Researcher: The target is translation initiation factor IF-3 from Lactobacillales: MFSRKNNEGVKTIAKKDLFINNEIRVREVRLIGLDGEQLGIKPLAQAQAIADDANVDLVLIQPQATPPVARIMDYGKFKFEYQKKQKNNVRSKALLPLKKSV

The starting antibody Fv, numbered sequentially along each chain, is: VH: QVQLVQSGAEVKKPGASVKVSCKASGYTFTDYGINWMRQAPGQGLEWMGTISGYSGTTKYADKFQGRVTFTLDTSISTAYMELSRLRSDDTAVYYCARDISYGTALGYWGQGTLVTVSS VL: DVVMTQSPLSLPVTLGQPASISCRSSQSLLDIIGEIQLHWYLQKPGQSPQLLIYKASNRASGVPDRFSGSGSGTDFTLKISRVEAEDVGVYYCMQTVQGPSTFGQGTKLEIK

Folding the sequences together gives this model.
């Protein structure tokens, strides 16, 4: 992440979103499921089919790994939740004597 | 439960080749890759490369490209590493290893195979 | 390639005392989803390496809680709160954020 974000004008220098779905060019991936479990090494088409069946995205999370690692997830939701966590806070701590949904 | 059992120690002359086996048990062999490392006497660990248990696709560290070959026999859940044109500085313990199910850390290691290249 | 540098390379420790081992990387080990791909191994004399800590701070199964890992970015630390005789060996850090995977040079822990 580039640090300078107190404005929208810096979007032009943001380079990389994660590669998803048909943007992925590798032949196989080590696949991580929705719940974070290991699904094994799969050919790309099979990994994409698993994501499609779950109505979510196939996301390449470690493209430099050997083999590359992909995860099944709702990428739009992931990006939204990631940005929300950067603003984070006291709110998520302050209300939880009951604490622990996730 | 997960075990990787390697073939026994070897003594080779310079210029020869060596083939080390790594037999896996306790998991679905084709779901994971096998990584190969070596460790020269008194030295640290060095990653040599990996082979997919599913496709047999290989990646080799640049230093070994052209001299090392990884292969599989999936019918007996066994991976092989062959190193050719051996030199005295190839004397090392060679390890196979598999990553943990929830990451890329190497959680399961074979017992190691000493290869001695004597001049 | 990502260079991993450990210090100290030799670490004599008195039984029951704490120990700390540093590992530095030539580039960030934080992957794109915010996980740190830095792992620690112990190689006891005459044995294969065994995984101690994965992803900077998570203890592998069966590893005593006197071992802990921390760090971020390029600077990582393995701590042993009270060294026991069975902790003798060589400790390695390893990165898996970028191929080829690379190890630190090792830190030999000895009882003095």
């Amino acid at each position: 992440m580039f640090s300078r974000k107190n404005n929208e004008g810096v979007k032009t220098i943001a380079k990389k979103d994660l590669f998803i779905n048909n943007e992925i060019r590798v032949r196989e991936v080590r696949l991580i499921g929705l719940d974070g479990e290991q699904l094994g090494i799969k050919p790309l088409a099979q990994a994409q089919a698993i994501a499609d069946d779950a109505n979510v995205d196939l996301v390449l999370i470690q493209p430099q790994a050997t083999p590359p690692v992909a995860r099944i997830m709702d990428y739009g939701k992931f990006k939204f939740e990631y940005q929300k966590k950067q603003k984070n806070n006291v709110r998520s701590k302050a209300l939880l004597p009951l604490k622990k949904s996730v | 439960q997960v075990q990787l059992v390697q073939s026994g120690a070897e003594v080779k002359k310079p210029g020869a080749s060596v083939k080390v086996s790594c037999k896996a048990s306790g998991y679905t062999f084709t779901d994971y890759g096998i990584n190969w490392m070596r460790q020269a006497p008194g030295q640290g660990l060095e990653w040599m490369g990996t082979i997919s248990g599913y496709s047999g696709t290989t990646k080799y560290a640049d230093k070994f490209q052209g001299r090392v070959t990884f292969t599989l026999d999936t019918s007996i859940s066994t991976a092989y590493m062959e190193l050719s044109r051996l030199r005295s500085d190839d004397t090392a313990v060679y390890y196979c290893a598999r990553d943990i199910s929830y990451g890329t850390a190497l959680g399961y290691w074979g017992q190691g195979t000493l290869v001695t290249v004597s001049s | 390639d990502v260079v991993m540098t450990q210090s100290p390379l030799s670490l004599p420790v008195t039984l029951g005392q704490p120990a700390s081992i540093s590992c530095r990387s030539s580039q960030s080990l934080l992957d794109i989803i915010g996980e740190i791909q830095l792992h620690w191994y112990l190689q006891k004399p005459g044995q294969s390496p065994q995984l101690l800590i994965y992803k900077a701070s998570n203890r592998a199964s069966g590893v005593p809680d006197r071992f802990s890992g921390s760090g971020s970015g390029t600077d990582f630390t393995l701590k042993i709160s009270r060294v026991e005789a069975e902790d003798v060996g060589v400790y390695y850090c390893m990165q898996t954020v970028q191929g080829p995977s690379t190890f630190g040079q090792g830190t030999k822990l000895e009882i003095k």

Modeller: Every structure and binding outcome here is a prediction from a modelled interface, not a measurement.

Researcher: The first trial is L:I32G, in CDR-L1. What happens?

Modeller: Predicted affinity is much higher. The isoleucine rests against target L18 and I61; glycine instead makes a backbone-to-backbone hydrogen bond with I61. L:D31 and L:V97 also gain contacts with target Q62, and H:I100 with target Q38. Removing the side chain probably lets the loop settle closer. This becomes the incumbent, the design that further edits build on.

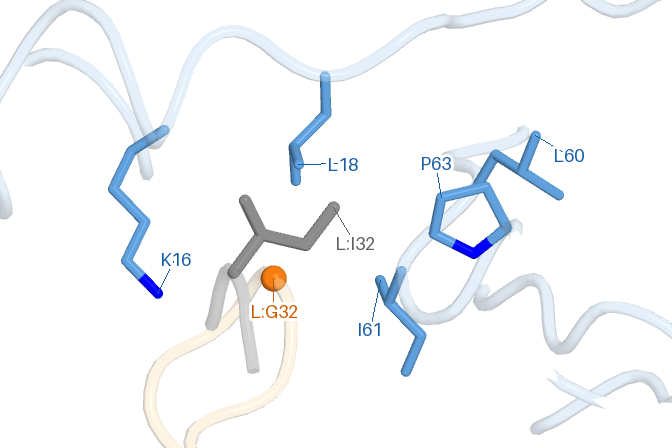
L:I32G is shown with the old side chain gray, the new residue orange, and target residues including L18 and I61 blue. Each close-up shows one of several predicted models, with close polar atoms joined by dashes; a bond that most other predictions lack is treated as absent in the text.

Researcher: What about H:S101Y in CDR-H3?

Modeller: Computed binding is about unchanged, so the incumbent stays. Tyrosine keeps the backbone hydrogen bond to target Q38 and leans on target E37, without evident benefit.

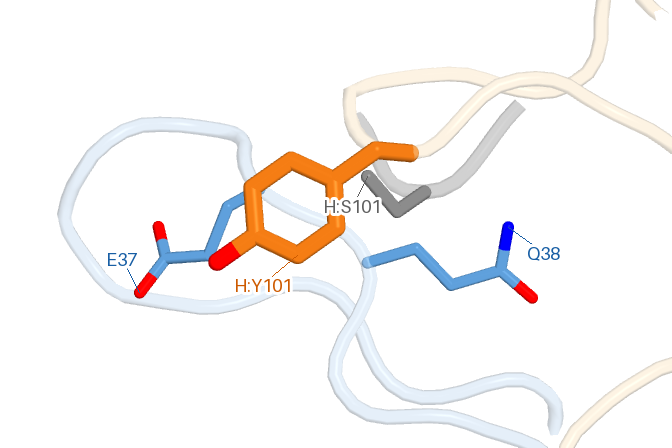
H:S101Y is shown with target E37 and Q38.

Researcher: And H:S55R with H:T57R, in CDR-H2?

Modeller: The pair is expected to reduce affinity sharply. In the incumbent, H:S55 hydrogen-bonds to target E28, which H:T57 only grazes. The variant cannot be placed reliably, so crowding or repulsion near target R27 is only a guess.

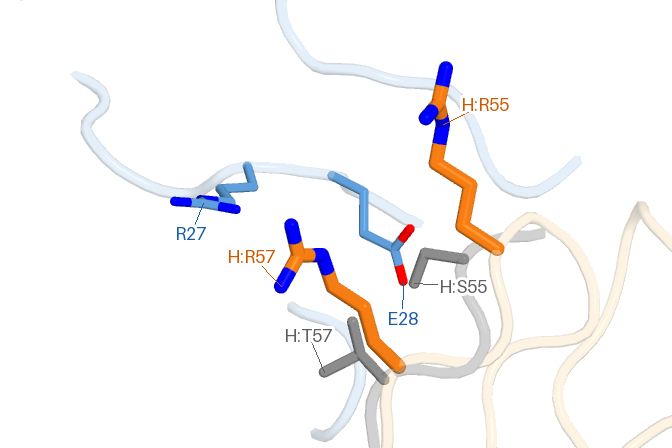
H:S55R and H:T57R appear with target R27 and E28.

Researcher: How does H:G53A in CDR-H2 fare with H:S101R?

Modeller: Computed binding goes down. Arginine keeps the backbone bond to target Q38 and adds a salt bridge to E37, while alanine loses glycine's faint contact with target I41. The loop may need glycine's flexibility, but neither edit is isolated.

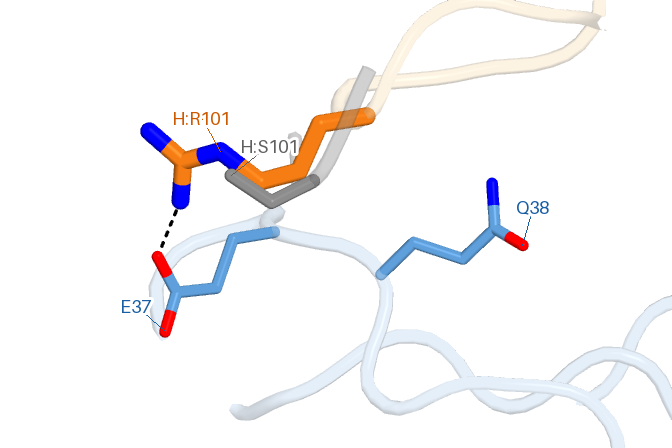
H:S101R is drawn with target E37 and Q38.

Researcher: What of L:I33W in CDR-L1 plus L:G99L in CDR-L3?

Modeller: Predicted affinity is far lower. L:I33 fits against hydrophobic target I61, M73 and F78, and L:G99 bonds backbone to backbone with target Q64. Larger residues may not fit, though there is no trustworthy pose to show it.

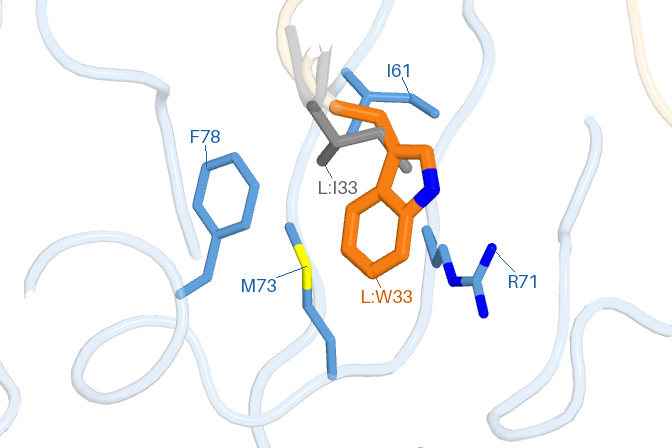
L:I33W is shown with target I61, R71, M73 and F78.

Researcher: Next is H:T57E with L:S101Y, in CDR-L3.

Modeller: Together they are expected to enhance affinity, and both enter the incumbent. Glutamate forms a salt bridge with target R27, despite the like charge of nearby E28. Tyrosine reaches the backbone of target T66 with a hydrogen bond, where the shorter serine has no stable contact. Either or both could explain the gain.

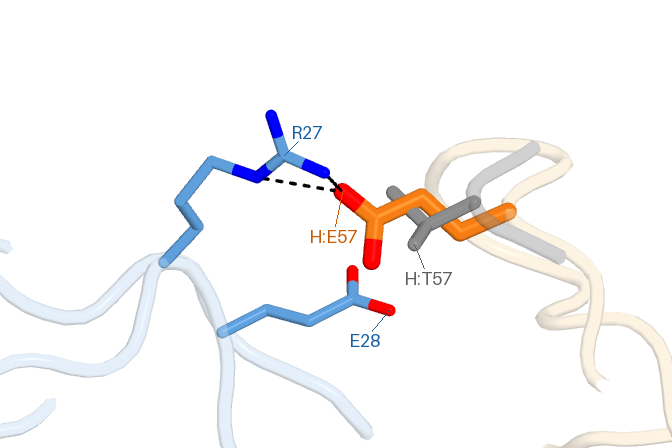
H:T57E appears with target R27 and E28.

Researcher: What do H:Y54F in CDR-H2 and L:Q37L in CDR-L1 do?

Modeller: They are predicted to be harmful together. Phenylalanine preserves the ring's packing against target I41 and P43. Leucine still touches target Q62 but cannot make glutamine's hydrogen bond to it, a plausible cost.

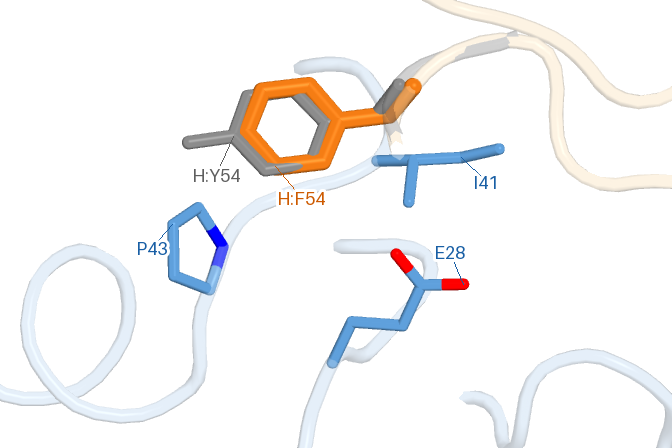
H:Y54F is drawn with target E28, I41 and P43.

Researcher: And H:T104P in CDR-H3 with L:Y101A?

Modeller: Predicted affinity is lower. Threonine lies against target R30, whereas proline only brushes R30 and Q62. Alanine loses the hydrogen bond to target T66. The H:E57 salt bridge and the backbone bond from H:I100 to target R30 also disappear, so the cost may be spread out.

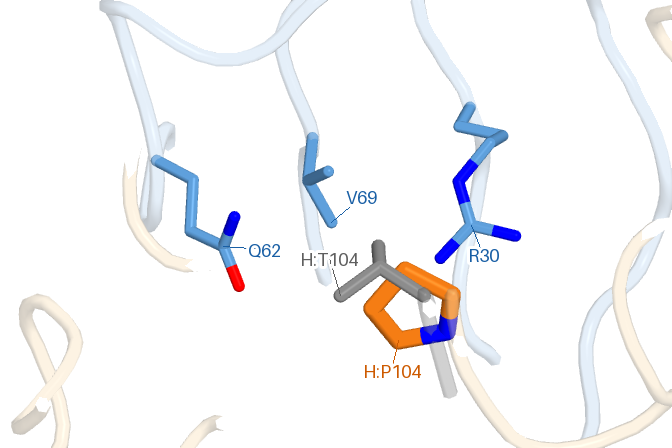
H:T104P is shown with target R30, Q62 and V69.

Researcher: What about the framework edit L:Y54F?

Modeller: It is predicted to be harmless, but brings no gain and is not kept. Neither ring contacts the target consistently.

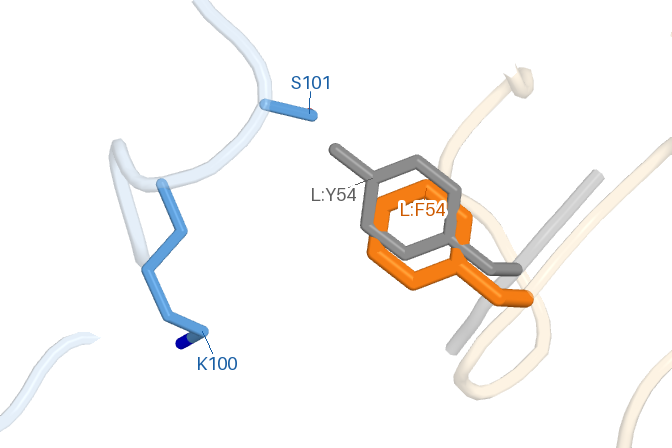
L:Y54F appears with target K100 and S101.

Researcher: How about L:L30V in CDR-L1 with L:Y101H?

Modeller: Computed binding goes down steeply. Histidine scarcely reaches target T66, losing tyrosine's hydrogen bond, and H:I100 again loses its bond to target R30. Neither residue at L:30 has a lasting target contact, so any effect there is probably indirect, through loop shape.

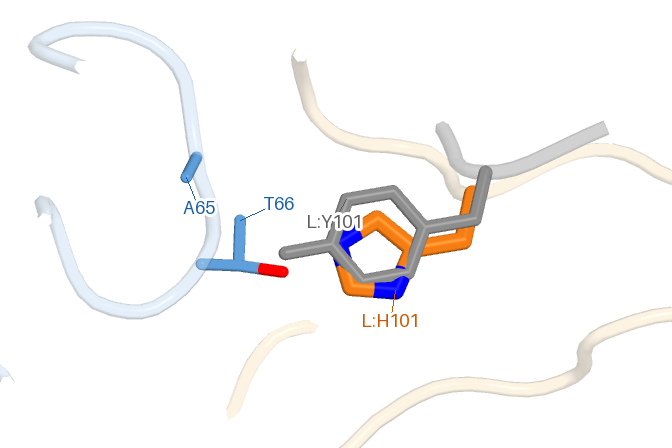
L:Y101H is drawn with target A65 and T66.

Researcher: And H:Y54F alone?

Modeller: Predicted affinity is about the same, and the incumbent keeps tyrosine. Both rings cover target I41 and P43, so the hydroxyl seems dispensable. That points to L:Q37L as the likely liability in the earlier pair.

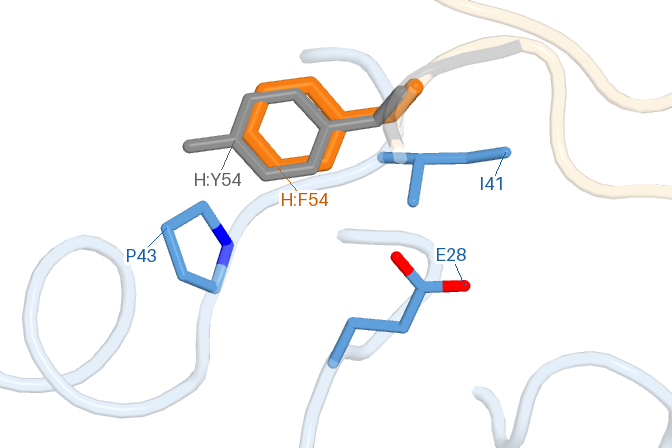
H:Y54F is shown with target E28, I41 and P43.

Researcher: What happens with H:S101K and H:T104W?

Modeller: Computed binding goes up, and this becomes the incumbent. Lysine keeps the backbone bond to target Q38 and adds packing and a salt bridge with E37. Tryptophan's broad ring extends threonine's contact with target R30 across I61, Q62 and V69. H:D99 and H:G103 gain hydrogen bonds to target Q38. These gains apparently outweigh the loss of CDR-H3 backbone bonds to R30 and of the L:Q37 bond to Q62, though neither edit can take sole credit.

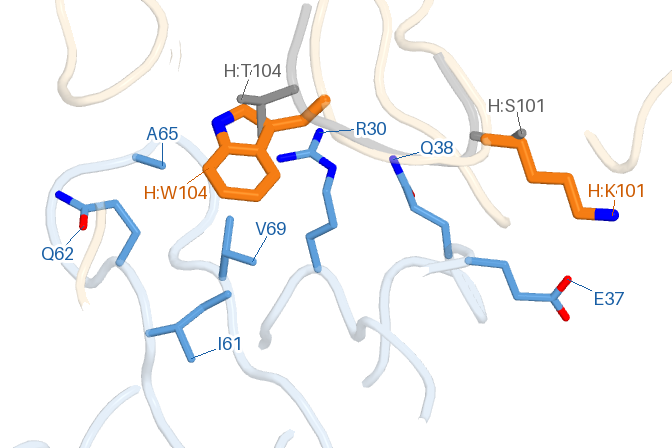
H:S101K and H:T104W appear with target residues including R30, E37, Q38, I61, Q62 and V69.

Researcher: Then what does H:W104D do?

Modeller: It is expected to reduce affinity. Aspartate makes a salt bridge with target R30 and a hydrogen bond with Q62, but gives up the packing on I61 and V69. Covering this partly hydrophobic surface seems worth more than those polar contacts.

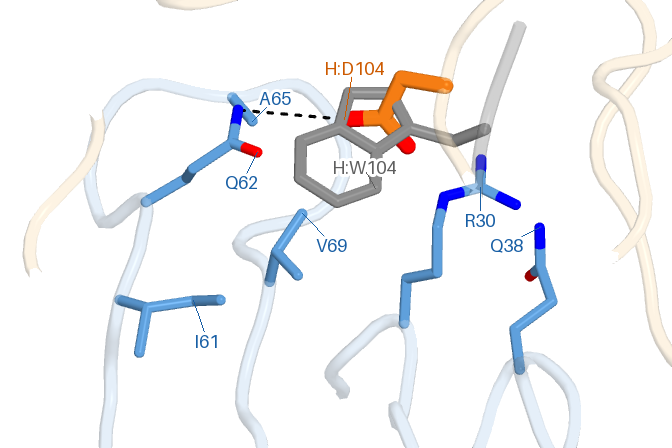
H:W104D is drawn with target residues including R30, I61, Q62 and V69.

Researcher: And L:S57I with L:N58S, in CDR-L2?

Modeller: Computed binding holds level, leaving the incumbent in place. Neither position engages the target steadily, before or after.

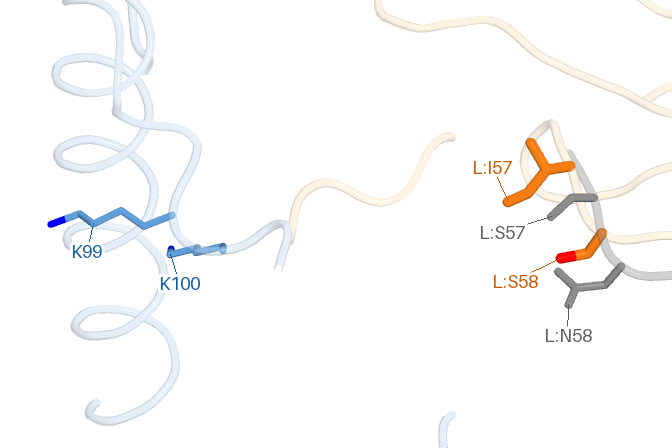
L:S57I and L:N58S are shown with target K99 and K100.

Researcher: What about H:D99E in CDR-H3 with L:I33V?

Modeller: The combination is predicted to be harmful. Glutamate retains the salt bridge to target R30 but lacks aspartate's hydrogen bond to Q38. Valine still touches target I61, M73 and F78, perhaps less snugly. Side-chain length may matter at either site.

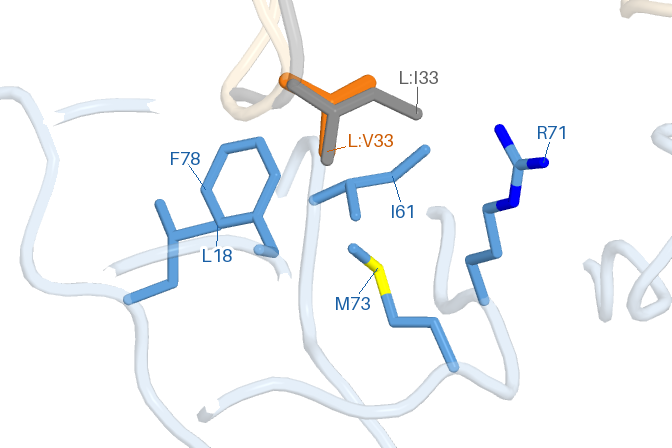
L:I33V appears with target residues including I61, M73 and F78.

Researcher: How do H:S55H and L:G32Q fare?

Modeller: Predicted affinity is much lower, and no dependable pose emerges. Histidine may disrupt serine's hydrogen bond to target E28, and glutamine may obstruct glycine's close backbone approach to target I61 and Q62. The trial cannot separate these possibilities.

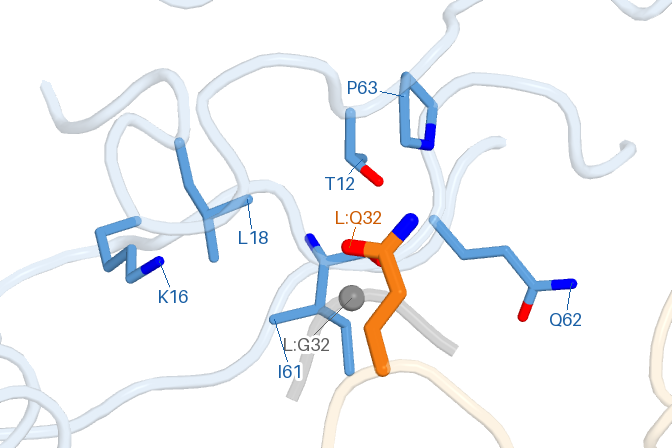
L:G32Q is drawn with target residues including L18, I61 and Q62.

Researcher: And H:Y102L in CDR-H3 with L:S57T?

Modeller: They are expected to leave affinity much as it is, and are not carried forward. Leucine keeps tyrosine's contact with target E37 but not G36, while L:57 stays unengaged. H:K101 trades its salt bridge for a hydrogen bond to the backbone of target Q38, suggesting that the bridge is replaceable.

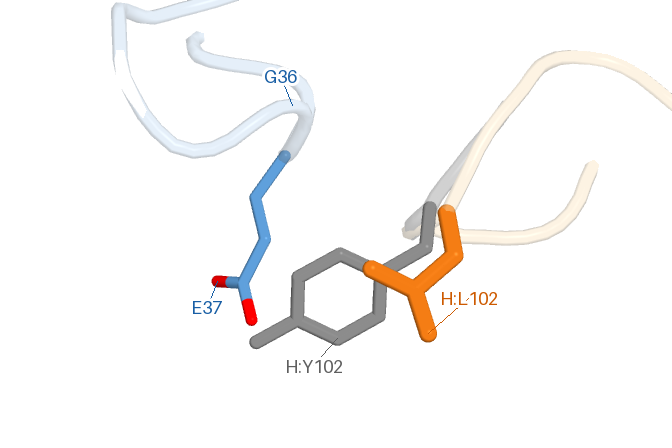
H:Y102L is shown with target G36 and E37.

Researcher: What of H:D99S with H:Y102G?

Modeller: Computed binding goes down a long way. Serine offers only a hydrogen bond to target R30, replacing aspartate's salt bridge there and its bond to Q38. Glycine gives up most of the contact with target G36 and E37. The pose shifts and H:W104 leaves target I61, so the pair probably unsettles CDR-H3.

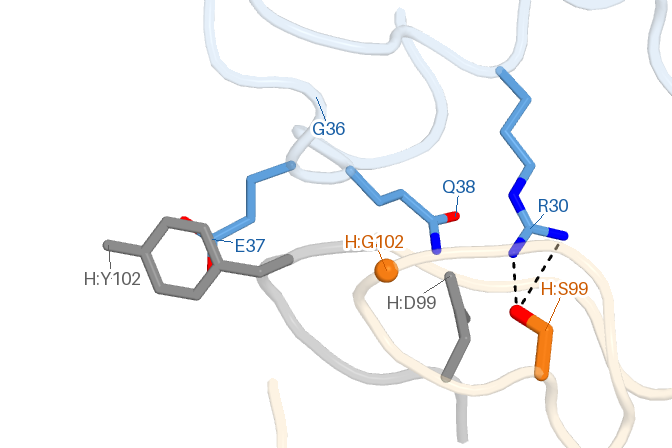
H:D99S and H:Y102G appear with target R30, G36, E37 and Q38.

Researcher: Which design ranks best overall?

Modeller: The one carrying L:I32G, H:T57E, L:S101Y, H:S101K and H:T104W. Its predicted affinity is far higher than the starting design's, and its interface is modelled with confidence: VH: QVQLVQSGAEVKKPGASVKVSCKASGYTFTDYGINWMRQAPGQGLEWMGTISGYSGETKYADKFQGRVTFTLDTSISTAYMELSRLRSDDTAVYYCARDIKYGWALGYWGQGTLVTVSS VL: DVVMTQSPLSLPVTLGQPASISCRSSQSLLDGIGEIQLHWYLQKPGQSPQLLIYKASNRASGVPDRFSGSGSGTDFTLKISRVEAEDVGVYYCMQTVQGPYTFGQGTKLEIK

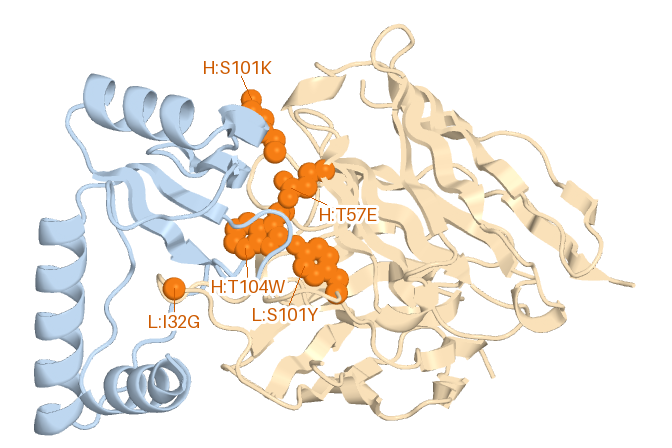
The final complex shows the target in pale blue, the binder in pale orange, and side chains that differ from the start as orange spheres.

Researcher: So what does this target want from a binder?

Modeller: Around target I61 and Q62, the predictions favor glycine at L:32 for a close backbone approach and tryptophan at H:104 for broad packing. Single edits support both. Paired edits suggest keeping isoleucine at L:33 against target I61, M73 and F78, aspartate at H:99 for target R30 and Q38, glutamate at H:57 facing target R27, and tyrosine at L:101 reaching target T66.

An aromatic ring at H:54, tyrosine or phenylalanine, suits target I41 and P43. Beside target E37, lysine fits at H:101, and either tyrosine or leucine at H:102. Glutamine appears preferable to leucine at L:37.

The predictions disfavor combinations that add bulk at L:32, L:33, L:99, H:53 or H:55, or that trim H:D99 or L:Y101. A new salt bridge alone does not ensure higher predicted affinity, particularly when it costs hydrophobic packing.